The target is the ADP-ribose pyrophosphatase YjhB, a NUDIX family protein from Deinococcus.

Target sequence: MYINARALVESEPPHAPALLLQRRDEDGVPSRLETPGGCIEPFEGILDALRREVREETGLHVTKILDDPRPLLVAGDDGTAECLQPYFAYQTLHGPVDSLGYYFRCHASGTLLERGDDSKDLRWVELSELQRLLDEQPTLFSWIDRAALTYYLARREARSNVEVPAR

Starting binder: MPDKELTPEDDALLKALRKRFYQDDFADPAEIQAATEQLLALVRKYGRRSREFFKKMLRFMESAPLIYAPHARQLQREYFKQ

Folding the sequences together gives this model.
Amino acid sequence: MYINARALVESEPPHAPALLLQRRDEDGVPSRLETPGGCIEPFEGILDALRREVREETGLHVTKILDDPRPLLVAGDDGTAECLQPYFAYQTLHGPVDSLGYYFRCHASGTLLERGDDSKDLRWVELSELQRLLDEQPTLFSWIDRAALTYYLARREARSNVEVPAR
Amino acid sequence: MPDKELTPEDDALLKALRKRFYQDDFADPAEIQAATEQLLALVRKYGRRSREFFKKMLRFMESAPLIYAPHARQLQREYFKQ
Repeated sequence: MYINARALVESEPPHAPALLLQRRDEDGVPSRLETPGGCIEPFEGILDALRREVREETGLHVTKILDDPRPLLVAGDDGTAECLQPYFAYQTLHGPVDSLGYYFRCHASGTLLERGDDSKDLRWVELSELQRLLDEQPTLFSWIDRAALTYYLARREARSNVEVPAR
Repeated sequence: MPDKELTPEDDALLKALRKRFYQDDFADPAEIQAATEQLLALVRKYGRRSREFFKKMLRFMESAPLIYAPHARQLQREYFKQ
């Protein structure tokens, strides 16, 4: 099983609410939309992996991680560990890959790469359009991010309803 | 730590093999087995020592067609032995 850190890079006001997605252009491979992210390296902190992958894949720098992951690092003579709260986790239960990962909502700034590590197309997708695409054309998304983005939109809508001020 | 370079020859082989799996371009099970053995050899040669190879292999394992899930998991198991 390998472990990923993945970024839900959100737009900021005054821009319409949107999420940064990427698409890889690989010869003979179906092009699919996915979130930035990748494998956590040995002994790499989870948030460090998130920041590294966002920088490497998009050229942006993470400026804020939303929903306060509350990281706690404990170091001693026998080792160092970090505990934190992701926004959510995923695990594959069936399919070609055995993986687990952590998603984080974040803000990022800088200049988008025209080409990342591979030949990529980076674009902002408005949340209303994201919902429509998931409903009408789910195979546009990688199967793991299809599940994660469905969960993300559902959770974000529930929080928006709760955050409406009392009368 | 120095990164092992994915040679142009091995990169071309990796792309060609992945393409065959994505397009289901096999005449019989023996061809599938032969292609899988070639991918296993690349996994043993590079493993985690090449970031470029690792990312490309991981992406293949994540996106392989469901009918090839057993072969993709075999590659994943070999990778973790490295």

Every structure and binding outcome here is computed rather than measured.

## Variant 1: K56Y and F80H

Do the binder replacements K56Y and F80H improve binding, or are they a liability?

Prediction: They are a serious liability. In the starting binder, K56 on helix 3 only grazes target D118, while F80 on helix 4 packs against target M1 and Y2. The variant has no reliable bound structure. A more polar ring at 80 may weaken that packing, but the two effects can't be separated.

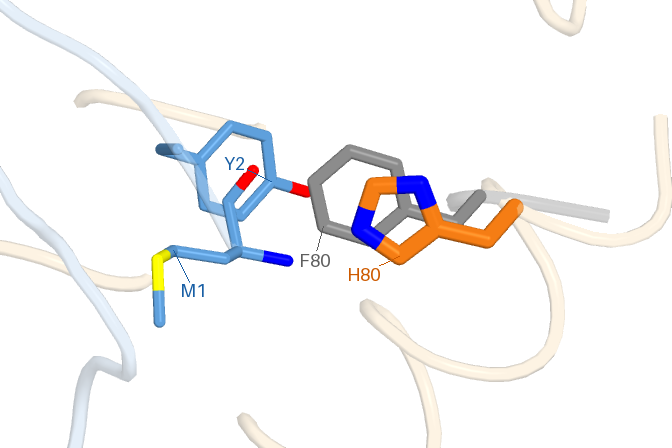
F80H beside target M1 and Y2, with the old side chain gray, the new one orange and target residues blue. Throughout, dashed lines are the polar contacts of just the one model drawn; only those that persist from model to model count as bonds in the text.

## Variant 2: A72W

What does A72W do to binding?

Prediction: It impairs binding severely. Binder A72, on helix 4, rests against P96 in a target loop. With tryptophan there, no convincing complex forms, probably because a space that suits a methyl group can't take a double ring.

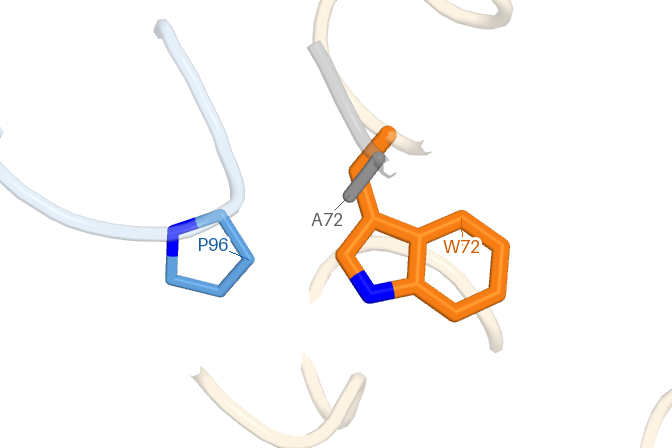
A72W near target P96.

## Variant 3: F54W, R73E and Q76N

Any binding penalty from F54W, R73E and Q76N?

Prediction: Yes, a heavy one. Binder F54 packs on target C39, and binder R73 hydrogen-bonds to the backbone of target G95. Binder Q76 lies against target Y2 and D98, hydrogen-bonding to the latter's backbone.

The variant's placement is uncertain. The larger ring may crowd its site, glutamate can't donate arginine's hydrogen bond, and asparagine may fall short. Any of these could contribute.

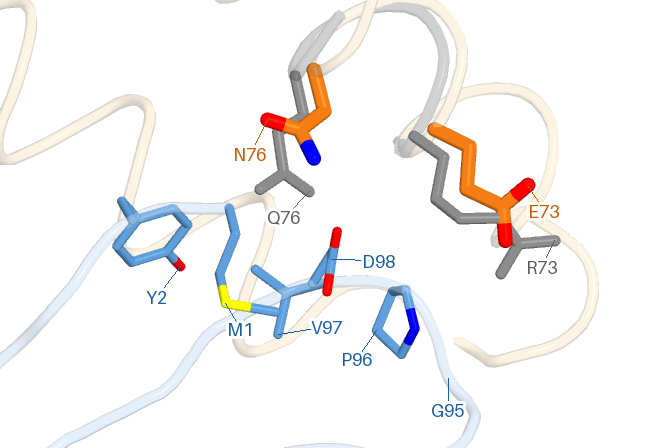
Q76N and R73E, laid onto the earlier design's pose, near target Y2, G95 and D98.

## Variant 4: R59K and E62K

Would R59K and E62K make the binder better?

Prediction: Probably not; it looks worse. On binder helix 3, R59 forms a salt bridge with target E26 and packs against the like-charged target R24. Binder E62 touches target V97 and makes a backbone hydrogen bond with target W143. With no dependable structure for the two lysines, the cause stays open.

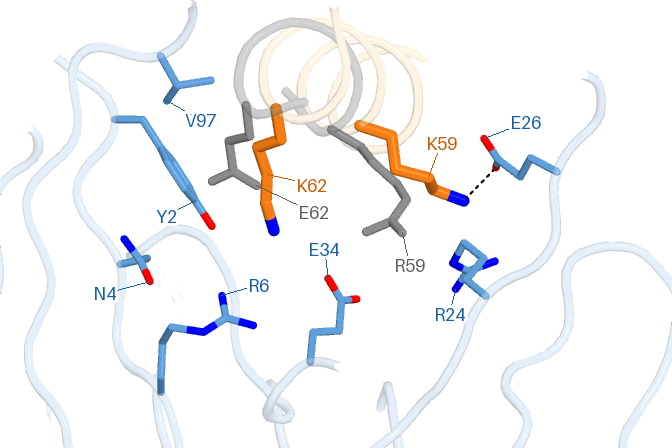
R59K and E62K among target R6, R24, E26 and V97.

## Variant 5: K19G, Q23D and K56R

Do K19G, Q23D and K56R help binding or hurt it?

Prediction: They hurt it badly. On binder helix 1, K19 packs on target G28 and Q23 brushes it, while binder K56 is marginal to the interface. No clear binding position emerges. Glycine could loosen the helix, and aspartate could be repelled by this acidic target loop, but neither is tested alone.

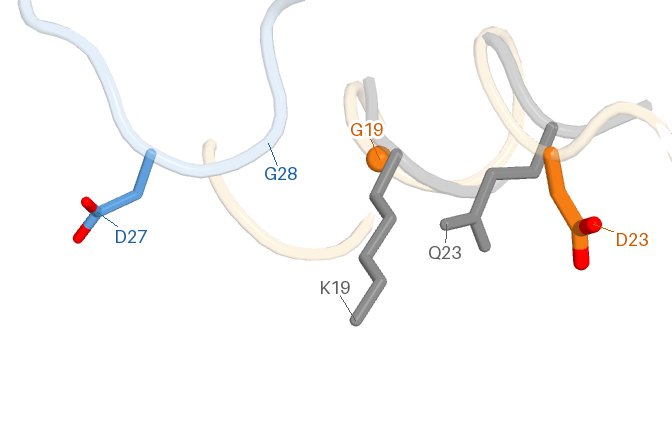
K19G and Q23D beside target D27 and G28.

## Variant 6: L58S

How does L58S affect binding?

Prediction: It enhances binding, and this variant becomes the current lead. Leucine and serine both pack on target Y2 from binder helix 3, so the local contact doesn't explain the gain.

Elsewhere, binder K19 moves from target G28 to a salt bridge with target D27, and binder Y22 picks up G28. Binder R51 leaves both an unfavorable neighbor, target R52, and a salt bridge with target E56. A small resettling of the binder may be what helps.

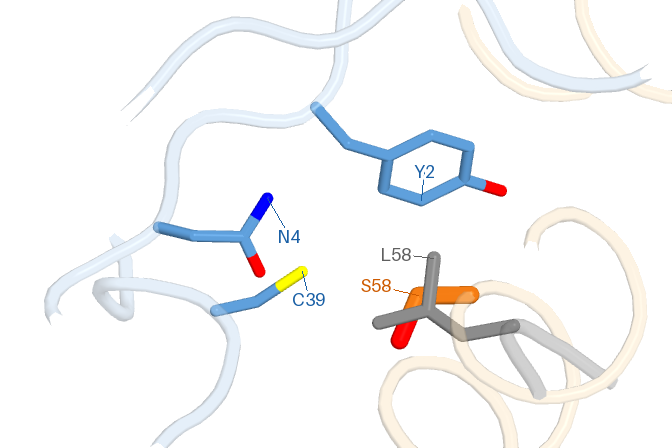
L58S near target Y2, N4 and C39.

## Variant 7: R18I and A69S

Is there a binding penalty from R18I and A69S?

Prediction: Yes, a large one. In the current lead, R18 on helix 1 pairs with target E26, and A69 on helix 4 packs on target P96. The variant can't be placed with confidence. Isoleucine cannot keep the salt bridge, and serine puts a hydroxyl by a nonpolar ring, so either could be costly.

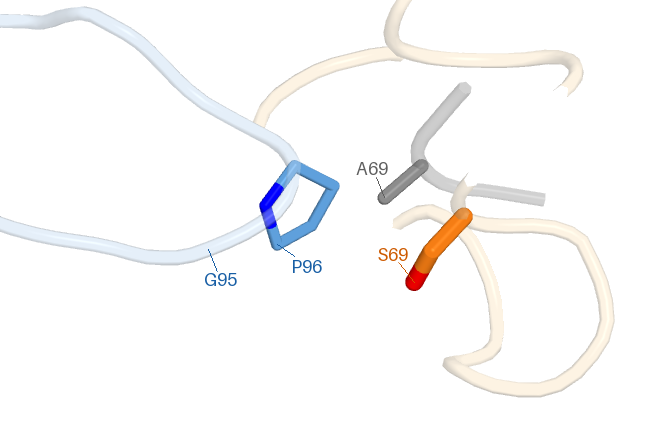
A69S beside target G95 and P96.

## Variant 8: S58Y

Would S58Y improve the binder?

Prediction: Probably not; it looks about the same, and serine stays. Tyrosine keeps the contact with target Y2, extends to target N4, C39 and V97, and hydrogen-bonds to N4. However, binder E62 now sits near the like-charged target E34, and binder L66 loses target G95. These shifts may offset the added packing. Since serine and tyrosine fare alike, size alone doesn't seem to govern this position.

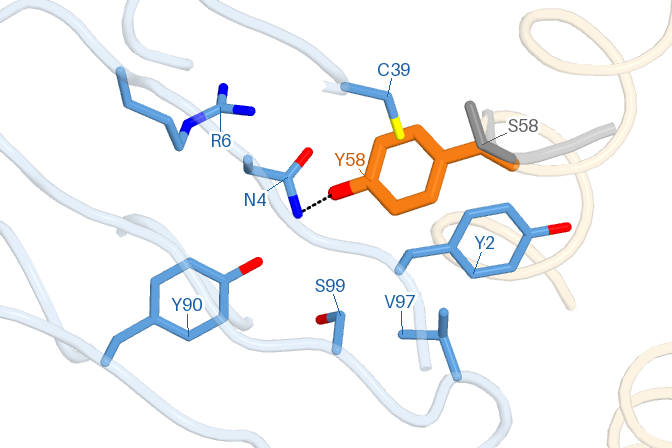
S58Y among target Y2, N4, C39 and V97.

## Variant 9: F80H

Is F80H on its own an improvement or a liability?

Prediction: It's a liability. Phenylalanine packs on target M1 and Y2, whereas histidine holds no consistent contact with the target. Binder K55 gains a salt bridge with target E53, apparently too little to compensate. This hydrophobic patch seems to need more than just a ring.

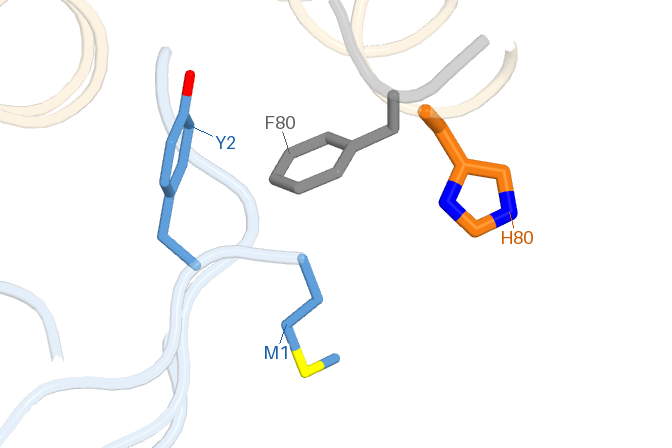
F80H next to target M1 and Y2.

## Variant 10: M57R

What effect does M57R have on binding?

Prediction: It impairs binding. Methionine on binder helix 3 skims target Y2, while arginine skims target E26 and D118 without forming a salt bridge. Among other shifts, binder R18 comes close to the like-charged target R24, binder Y22 loses its hydrogen bond to target E26, and binder Q23 leaves target G28. The cost may be indirect, through a disturbed helix 1.

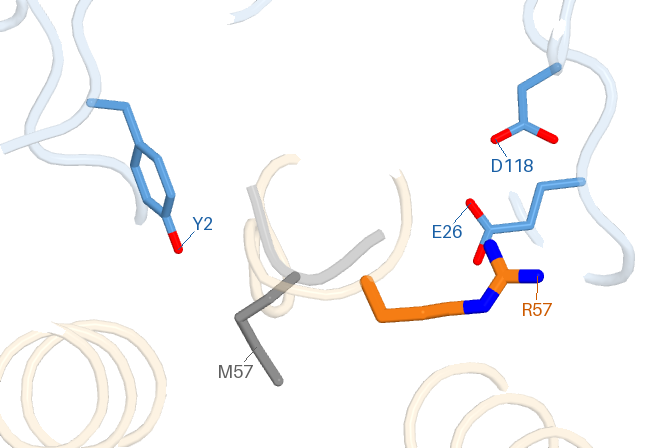
M57R with target Y2, E26 and D118.

## Variant 11: K15R, Q23N and F80Q

Any penalty from K15R, Q23N and F80Q?

Prediction: Yes, a severe one. In the current lead, K15 has no lasting target contact, Q23 packs on target G28, and F80 covers target M1 and Y2. The variant yields no trustworthy complex. A polar residue at 80 is a plausible cause, given the histidine result, but the other replacements may contribute.

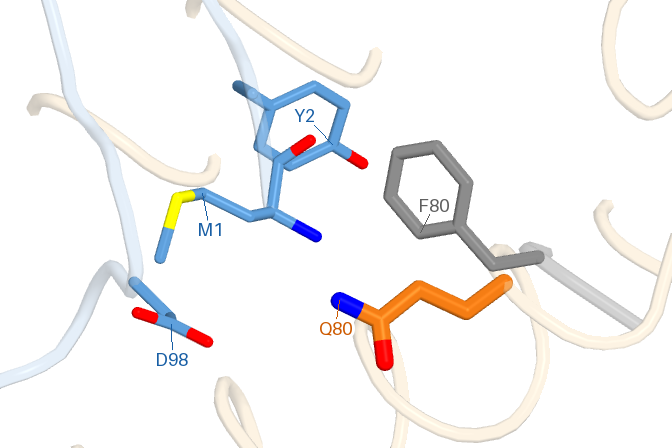
F80Q near target M1, Y2 and D98.

## Variant 12: A64V, A69M and R73Q

Would A64V, A69M and R73Q make a better binder?

Prediction: Probably, yes, and all three join the current lead. In the binder loop before helix 4, V64 keeps alanine's contact with target P96. Binder M69 reaches beyond P96 to target H94 and G95, and binder Q73 preserves arginine's hydrogen bond to the G95 backbone. Binder L66 loses its contact with G95.

Fuller nonpolar coverage of this target loop may explain the gain, though no single replacement can be credited.

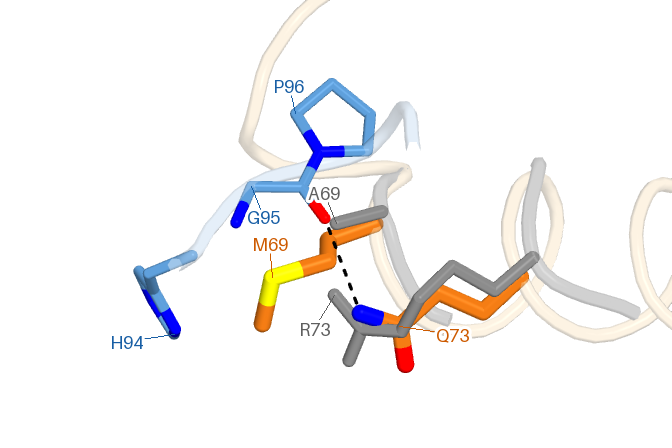
A69M and R73Q along target H94, G95 and P96.

## Variant 13: F80Q

Does F80Q alone strengthen binding or weaken it?

Prediction: It weakens binding. Like histidine, glutamine gives up phenylalanine's packing on target M1 and Y2. Binder R59 also loses its salt bridge to target D117 and its contact with D118. New contacts from binder Y22 and K55 don't appear to make up the difference. Again, polarity seems a poor match here.

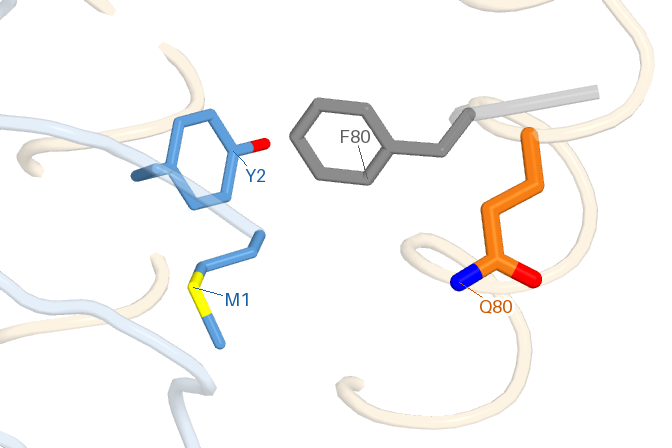
F80Q beside target M1 and Y2.

## Variant 14: E62R

What does E62R do to the binder's affinity?

Prediction: It raises affinity, and R62 is carried forward. Glutamate makes only a backbone hydrogen bond with target W143. Arginine forms a salt bridge with target D145, hydrogen-bonds to target Y90 and packs on target I144 and R6. Binder R59 also eases away from target R24.

These gains seem to outweigh having the positive R6 close by. They suggest that positive charge at 62 is not in itself the trouble with the earlier lysine pair.

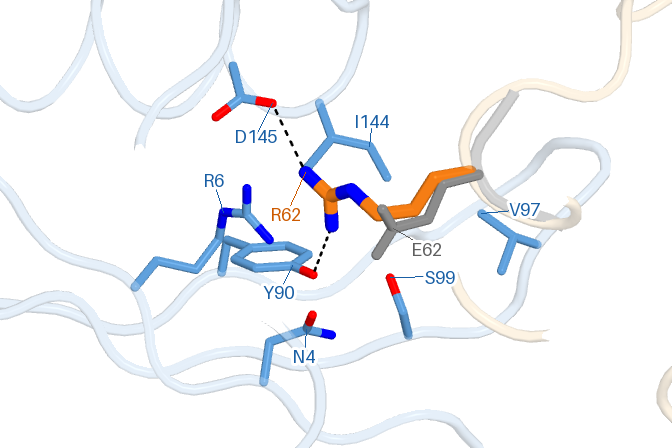
E62R among target R6, Y90, I144 and D145.

## Variant 15: M61H and Y79V

Do M61H and Y79V carry a binding penalty?

Prediction: None; they bring a large bonus, and both enter the current lead. On binder helix 3, H61 retains methionine's packing on target Y2 and V97 and adds a hydrogen bond to Y2. On helix 4, V79 only grazes Y2, where tyrosine packs against it. Binder S58 loses a contact with target C39.

The hydrogen bond may help, as may the extra room around Y2, but their shares are unknown.

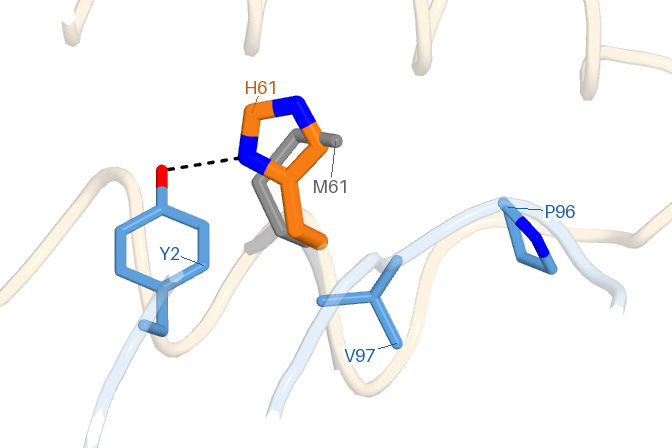
M61H beside target Y2, P96 and V97.

## Variant 16: F80M

Would F80M make the binder better?

Prediction: Probably not; it looks essentially unchanged, so F80 stays. Methionine packs on target M1 and Y2 as phenylalanine does. Set against histidine and glutamine, this suggests that a sizeable hydrophobic side chain matters more than aromaticity.

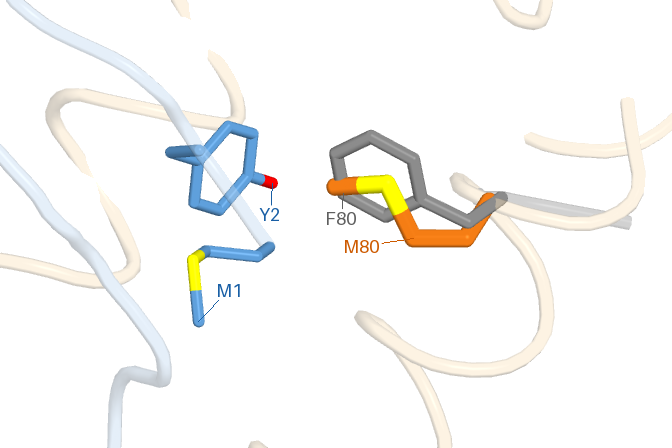
F80M against target M1 and Y2.

## Variant 17: Q23H

Does Q23H improve binding, or is it a liability?

Prediction: It's a liability, and Q23 is kept. Both side chains pack on target G28, while the variant adds contacts from binder R51 to target E41 and from binder S63 to target V29. The contacts don't explain the decline.

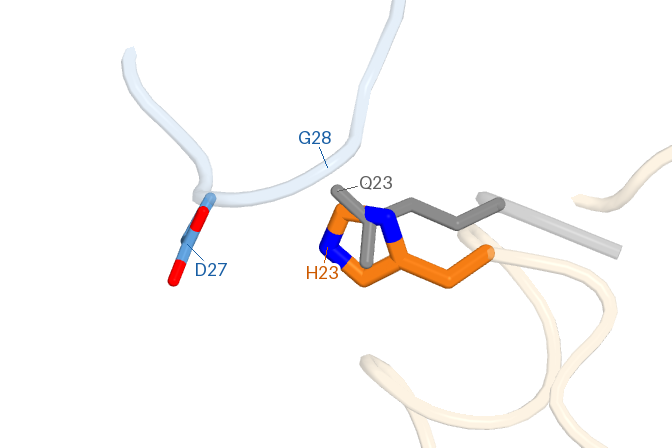
Q23H near target D27 and G28.

## What this target wants

The best design is variant 15, which carries L58S, M61H, E62R, A64V, A69M, R73Q and Y79V and is predicted to bind far better than the starting binder.

Final binder: MPDKELTPEDDALLKALRKRFYQDDFADPAEIQAATEQLLALVRKYGRRSREFFKKMSRFHRSVPLIYMPHAQQLQREVFKQ

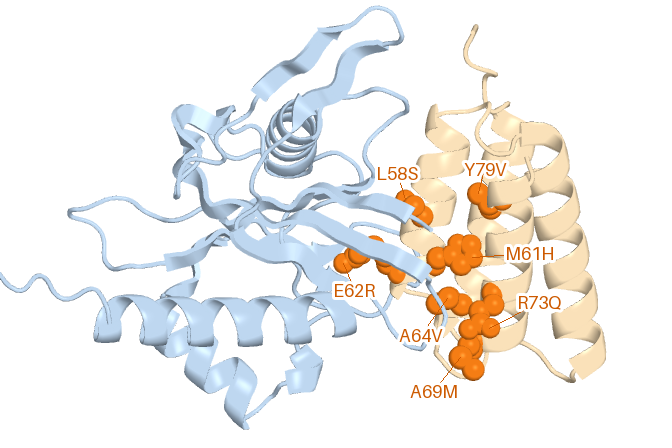
The final complex, with the target pale blue, the binder pale orange and side chains that differ from the start as orange spheres.

The predictions favor a binder that surrounds target Y2, using binder F54, S58, H61, Q76 and F80. Binder position 80 does best with phenylalanine or methionine, and 58 accepts serine or tyrosine. Histidine at 61, which both packs and hydrogen-bonds, is favored together with valine at 79.

Along the target loop from H94 to P96, the modelled preference is for nonpolar binder residues: valine at 64, methionine at 69 and a small alanine at 72. Binder Q73 and Q76 supply hydrogen bonds to the target backbone.

Positive side chains meet the target's acidic patches. Binder R62 pairs with target D145, and binder R59 with target E57, D117 and D118. On helix 1, binder R18 and K19 pair with target E26 and D27, while binder Y22 and Q23 lie against that same loop.

The predictions argue against polar residues at binder position 80, tryptophan at 72, arginine at 57 and histidine at 23. They favor positive charge where it actually reaches an acidic partner, and extra contacts alone do not guarantee a gain.